Q: The target is a bacterial acyl carrier protein, which carries growing acyl chains during biosynthesis.

Its sequence: MTEMTSEVKKNIRTMVYEYFSGECDIDIKDITDATNIIEDLEGDSLMLLSLLEQVRKKYGLSVELKTLGKHLMKKPAETIGQVIALTIGIVEHGDNIINIEL

The starting design, an 85-residue minibinder: NEKLREKKFKYLKFYLYIYLMEEIMDTPLDDEETFELAKEAIKELKKEFEGDDDPVYALIFSDETIEELAEEFVEMVRKYRARRQ

The two are predicted to dock like this:
Amino acid sequence: MTEMTSEVKKNIRTMVYEYFSGECDIDIKDITDATNIIEDLEGDSLMLLSLLEQVRKKYGLSVELKTLGKHLMKKPAETIGQVIALTIGIVEHGDNIINIEL
Amino acid sequence: NEKLREKKFKYLKFYLYIYLMEEIMDTPLDDEETFELAKEAIKELKKEFEGDDDPVYALIFSDETIEELAEEFVEMVRKYRARRQ
Repeated sequence: MTEMTSEVKKNIRTMVYEYFSGECDIDIKDITDATNIIEDLEGDSLMLLSLLEQVRKKYGLSVELKTLGKHLMKKPAETIGQVIALTIGIVEHGDNIINIEL
Repeated sequence: NEKLREKKFKYLKFYLYIYLMEEIMDTPLDDEETFELAKEAIKELKKEFEGDDDPVYALIFSDETIEELAEEFVEMVRKYRARRQ
């Protein structure tokens, strides 16, 4: 279980920025927390899927894509900042928070 | 409201495909099986949103839209499998 510290949060933020910078071939300086994944970066579902798979592998999580997709339909992560918050949430709570359906 | 609804629909579709991917990741379905599975899964998912009055859910879960989304999902599955090759 990964302890959620300021250092872990900083690492997650860096990971998300570097991921979208690399995937979208955009200078990291041109990305902000307000950058919209679909509208500004022309991202697709496979791009977000790949990020979620990397997060699960890095932190040893077993959270299901079905649960994450359903959660996102109710509470969208449209911007980089929202994706960072989502990632922190699933790392911090693992299967417990994501597996609780609303 | 119509422009806001179109934007929300775009994001709902974006996340719907993440939801559907679990059903096909470990099972080699053909296009017809994928299409029918997607339609059935979306109909089941509709139940999770019946308490929300936002008209975007009536749109995304209509019979016509479900068929369109399932067709697009088949194409996305092809793309996903190609990337993993």

Which site does it cover?

A: A mostly helical surface, where the target's Ile38, Leu46, Leu48, Leu49, Leu65, Leu72 and Met73 form a nonpolar patch bordered by charges. The binder lays its first helix across it, while its second helix reaches target Lys70 and Met73, and its fourth meets target Leu46. All the structures here, and the binding outcomes drawn from them, are computed rather than measured.

Q: Call the best design so far the baseline. What does the binder mutant Tyr11→Gln + Phe14→Met do?

A: It comes out ahead in the prediction and becomes the baseline. Gln11 hydrogen-bonds to target Glu78, whereas the tyrosine bonded to target Asn36. Met14 stays against target Ile38, Asp44 and Ser45 but leaves Leu48. Elsewhere, binder Tyr57 gains a hydrogen bond to the target's Met73 backbone, and binder Arg83 loses its salt bridge to target Asp44. Neither swap can be credited alone.

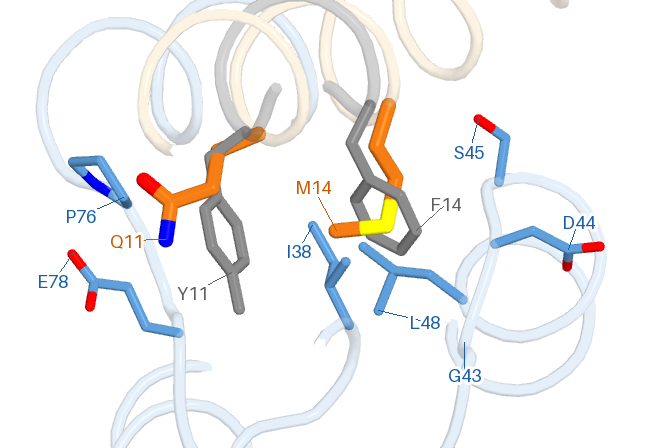
Phe14→Met and Tyr11→Gln, with old side chains gray, new ones orange, and target residues including Ile38, Ser45 and Glu78 blue. Dashes in these pictures mark polar contacts in a single prediction; the text goes by what most predictions agree on, which may be fewer bonds.

Q: And Lys7→Arg + Glu48→Ala + Tyr80→Phe?

A: This mutant is predicted to diminish binding, so the baseline stays. Arg7 keeps the positive charge but not the salt bridge to target Glu39. Ala48 cannot pair with target Lys70, and Phe80 lacks the hydroxyl that bonded to target Glu53. These polar losses around the patch probably add up.

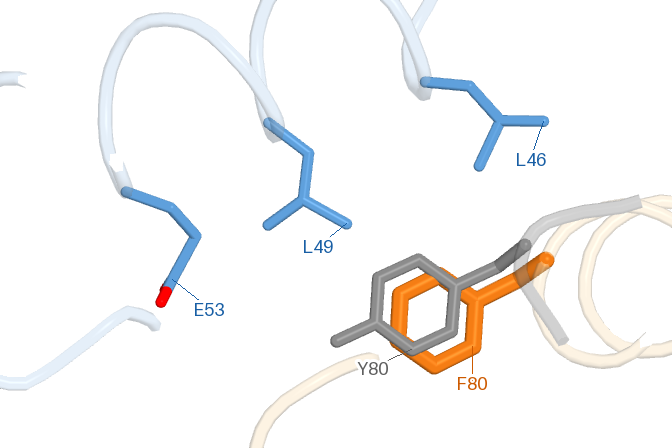
Tyr80→Phe beside target Leu46, Leu49 and Glu53.

Q: How does Lys7→Pro + Tyr80→Lys fare?

A: It comes out far behind in the prediction. The links to target Glu39 and Glu53 disappear again, as does binder Met14's backbone hydrogen bond to target Ser45. Proline may distort the first helix, and lysine is probably a poorer cover than an aromatic ring for target Leu46 and Leu49.

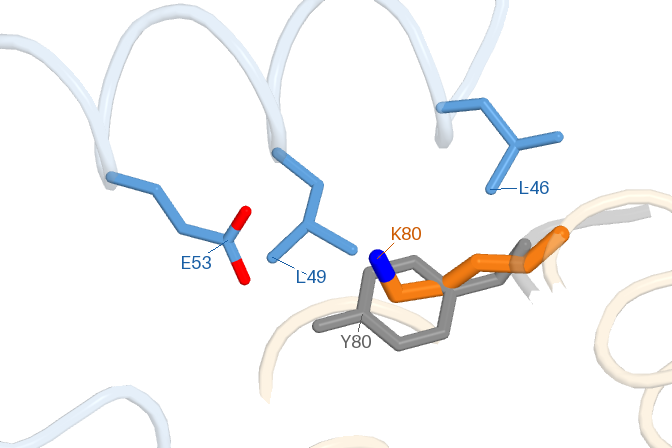
Tyr80→Lys with target Leu46, Leu49 and Glu53.

Q: What about Met14→Phe + Met25→Glu?

A: The pair is predicted to diminish binding sharply. Phe14 regains target Leu48, but Glu25, in a binder loop, gives up methionine's contact with target Leu65. It forms a salt bridge with target Arg56 while sitting near target Glu53, a like charge. That repulsion may contribute, though the effect of restoring phenylalanine cannot be separated out.

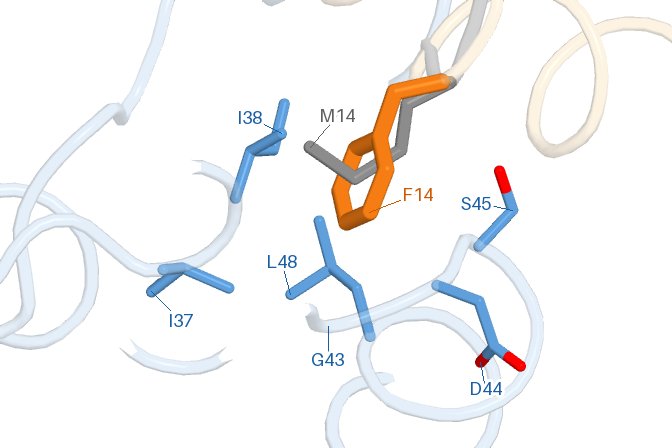
Met14→Phe among target Ile38, Asp44, Ser45 and Leu48.

Q: Where does Lys7→Gln + Tyr19→Phe + Glu48→Gln land?

A: Behind the baseline in the prediction. Phe19 keeps target Lys66 and Gly69 as neighbors and adds Lys70. The neutral glutamines, however, forfeit the salt bridges to target Glu39 and Lys70. Gln48 offers that lysine a hydrogen bond instead, plausibly a weaker substitute.

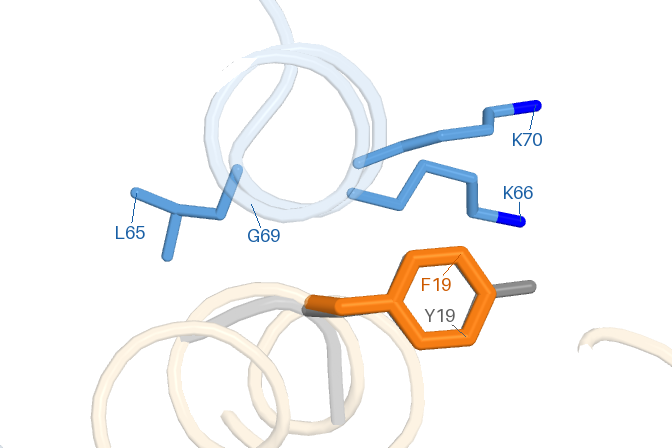
Tyr19→Phe near target Lys66, Gly69 and Lys70.

Q: What happens with Tyr15→Pro + Glu22→His?

A: Predicted binding is greatly diminished. Binder Tyr15 rests against target Leu48, Leu72, Met73 and Pro76 and hydrogen-bonds to the Ala77 backbone. Proline retains only Leu72 and Met73, and may bend the helix. His22 also loses glutamate's hydrogen bond to the target's Leu65 backbone.

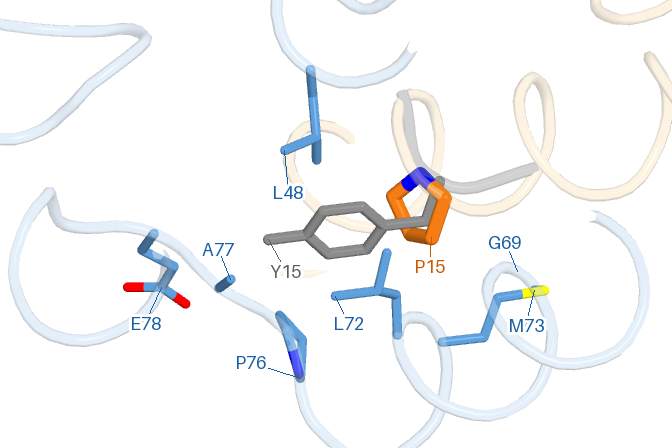
Tyr15→Pro with target Leu48, Leu72, Met73, Pro76 and Ala77.

Q: And Glu22→His + Met76→Ser + Tyr80→Asp?

A: This also comes out far behind in the prediction. His22 again lacks the backbone bond. On the fourth helix, Ser76 only grazes target Leu46, while Asp80 loses target Leu49 and the bond to Glu53. Short polar side chains seem ill suited to covering those leucines.

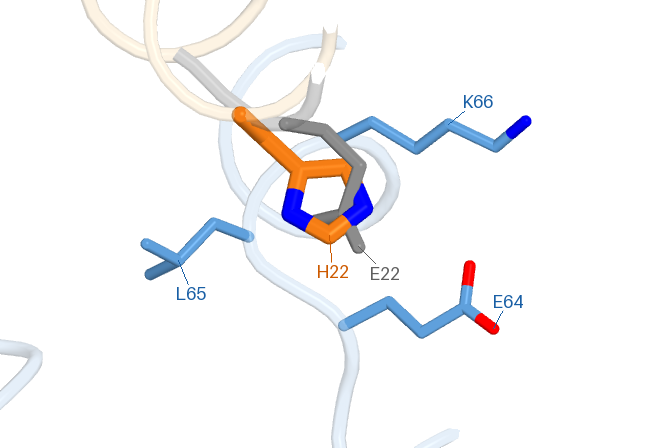
Glu22→His beside target Glu64, Leu65 and Lys66.

Q: What does Tyr15→Arg + Tyr17→Trp + Glu22→Lys give?

A: It is predicted to diminish binding severely. The old residues meet the target around Leu72, Ser45 and Leu65 respectively, but the mutant cannot be placed reliably, so there are no new contacts to explain the result. Putting arginine's charge against a nonpolar patch is one possible cause.

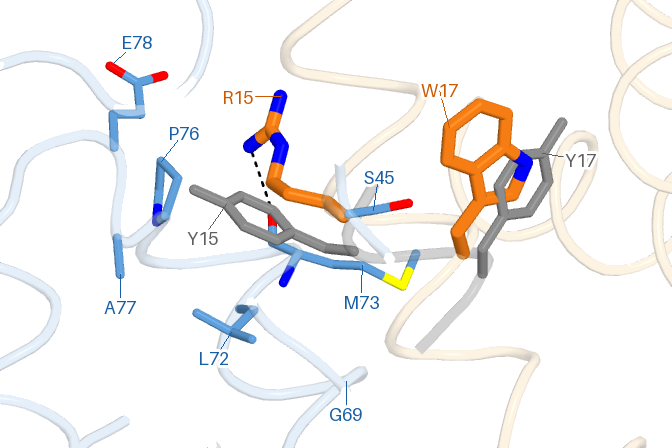
Tyr15→Arg and Tyr17→Trp with target Ser45, Leu72, Met73 and Pro76.

Q: How about Gln11→Trp + Tyr17→Pro + Met21→Phe?

A: That mutant comes out behind in the prediction. Trp11 keeps a hydrogen bond to target Glu78, and Phe21 reaches target Leu65 as well as Leu49. Pro17 still touches target Ser45, but binder Met14's backbone bond to that serine is gone. A proline within the helix may cost more than the larger rings return.

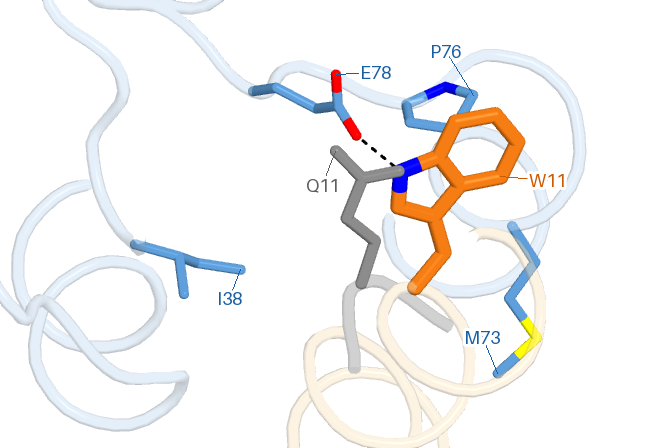
Gln11→Trp near target Ile38, Pro76 and Glu78.

Q: What of Met25→Ile + Met76→Tyr + Arg84→Gln?

A: These swaps are predicted to boost binding, and all three join the baseline. Where binder Met76 touched only target Leu46, Tyr76 spans target Ser45, Leu46 and Leu49 and hydrogen-bonds to the serine. Ile25 merely brushes the target, and position 84 has no lasting contact before or after. Tyr76 is thus the likeliest contributor, though no mutant isolates it.

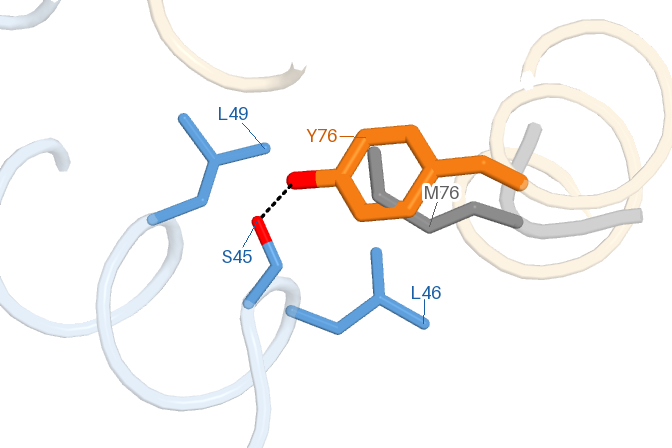
Met76→Tyr beside target Ser45, Leu46 and Leu49.

Q: From that baseline, what does Leu16→Gln + Glu22→Arg do?

A: It comes out far behind in the prediction. Arg22 turns a like-charge pairing with target Glu64 into a salt bridge, which looks attractive, but loses the bond to the target's Leu65 backbone. Arginine's side chain cannot accept a hydrogen bond from a backbone amide as glutamate's can. Gln16 also puts a polar group against target Met73, so either swap could be responsible.

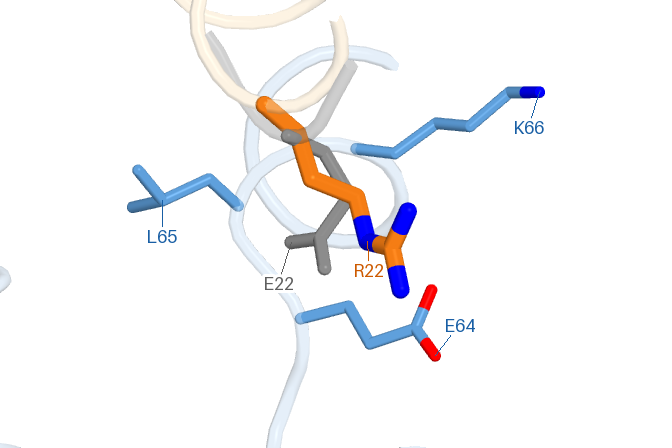
Glu22→Arg with target Glu64, Leu65 and Lys66.

Q: And Ile18→Val + Tyr80→Phe?

A: Together they are predicted to diminish binding greatly. Binder Ile18 nestles among target Leu48, Leu49, Leu52, Leu65 and Gly69, and valine, one carbon smaller, no longer reaches Leu49 or Leu52. Phe80 drops the hydrogen bond to target Glu53. Even conservative swaps can apparently loosen this fit.

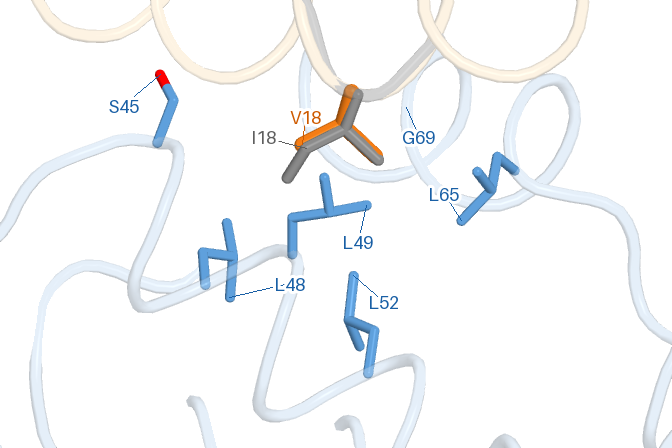
Ile18→Val among target Leu48, Leu49, Leu52 and Leu65.

Q: How does Glu22→Ala + Ile25→Val + Glu48→Tyr compare?

A: In the prediction it falls far behind. Ala22 removes the like charge near target Glu64, but also the bond to the target's Leu65 backbone. Val25 has no stable contact, and Tyr48 exchanges salt bridges with target Lys70 and Lys74 for a backbone hydrogen bond to the latter. The lost polar anchors are a reasonable explanation.

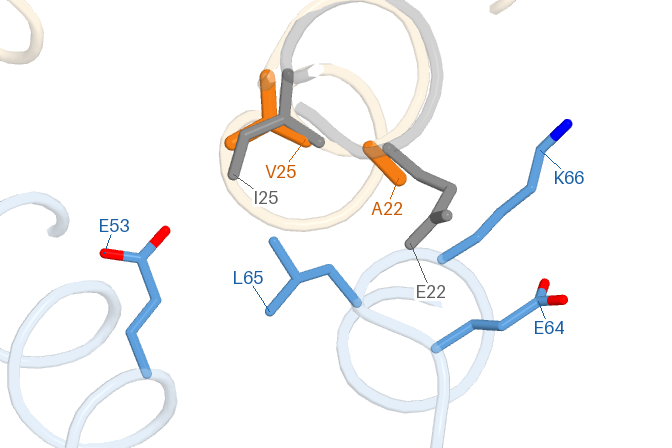
Glu22→Ala and Ile25→Val near target Glu53, Glu64, Leu65 and Lys66.

Q: What is the result for Ile18→Val + Glu22→Gln?

A: Binding is predicted to diminish steeply. Gln22 preserves the backbone bond and sheds the like charge, while Val18 again misses target Leu49 and Leu52. That points toward the valine, although glutamate's charge could also matter beside target Lys66.

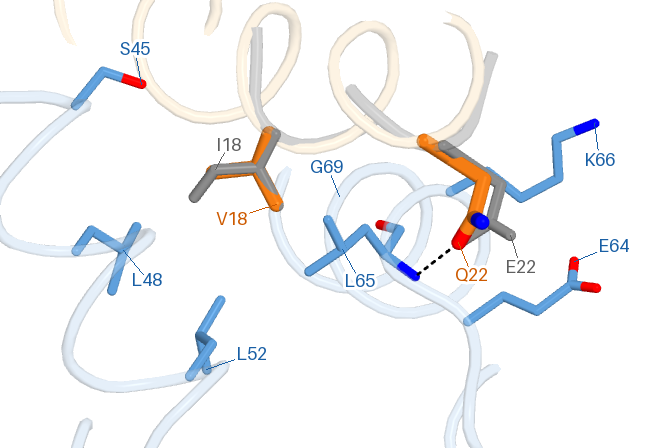
Ile18→Val and Glu22→Gln with target Leu48, Leu52, Glu64, Leu65 and Lys66.

Q: And for Ile18→Val + Phe49→Tyr + Tyr80→Phe?

A: It too comes out far behind in the prediction. This time Val18 loses target Leu48 and Leu49. Binder Tyr49 keeps target Met73 but leaves Lys74, and Phe80 cannot bond to target Glu53. Every Val18 mutant loses that position's contact with target Leu49, suggesting that isoleucine's reach matters, though the swap never appears alone.

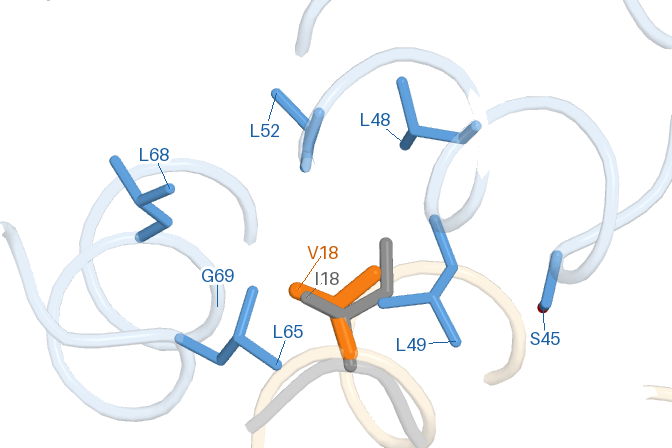
Ile18→Val beside target Leu48, Leu49, Leu52, Leu65 and Gly69.

Q: What about Gln11→Tyr + Tyr15→Phe + Tyr76→Leu?

A: This mutant comes out ahead in the prediction and becomes the baseline. Tyr11 hydrogen-bonds to target Glu39 and the backbones of target Ile37, Ile38 and Glu78, where the baseline's glutamine made only packing contacts. Phe15 loses the bond to target Ala77 but keeps the ring's nonpolar neighbors, and Leu76 touches only target Leu46. Binder Lys7 shifts its salt bridge from target Glu39 to Glu78, and binder Tyr80 loses its bond to target Glu53. Tyr11's network may outweigh the losses. The starting tyrosine lacked that network, however, so its value probably depends on the surrounding residues.

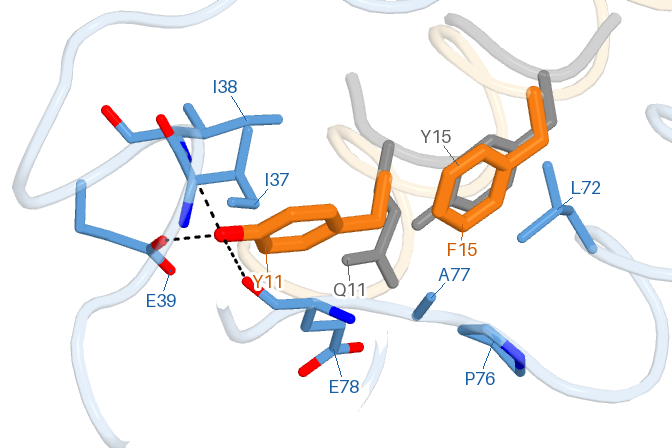
Tyr15→Phe and Gln11→Tyr with target Ile37, Ile38, Glu39, Leu72, Ala77 and Glu78.

Q: Which design is best overall?

A: That one, which comes out far ahead of the start in the prediction, with a confidently modelled interface. With position 11 back to tyrosine, it carries Phe14→Met + Tyr15→Phe + Met25→Ile + Met76→Leu + Arg84→Gln.

Its sequence: NEKLREKKFKYLKMFLYIYLMEEIIDTPLDDEETFELAKEAIKELKKEFEGDDDPVYALIFSDETIEELAEEFVELVRKYRARQQ

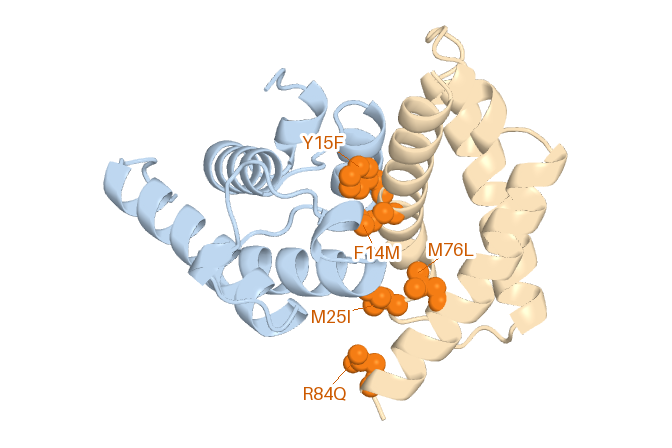
The whole final complex, with the target pale blue, the binder pale orange, and side chains that differ from the start as orange spheres.

Q: So what does this target want from a binder?

A: Since the swaps come in groups, the lessons for single positions are inferences. The predictions favor a first helix with a nonpolar face: methionine at 14 by target Ile38, an aromatic ring at 15 against target Leu72 and Met73, and isoleucine at 18 among the target's leucines. On the fourth helix, they favor leucine or tyrosine at 76 and tyrosine at 80, together covering target Leu46 and Leu49.

Around that core, they favor Tyr11 bonding to the target's backbone, Lys7 paired with a target glutamate, Glu22 bonding to the backbone at target Leu65, and Glu48 facing target Lys70 and Lys74. They disfavor prolines in the first helix, a shorter side chain at 18, small polar or charged groups over the leucines, and giving up the bordering salt bridges. Glu22 is best kept despite its acidic neighbor on the target, since every mutant replacing it comes out far behind in the prediction.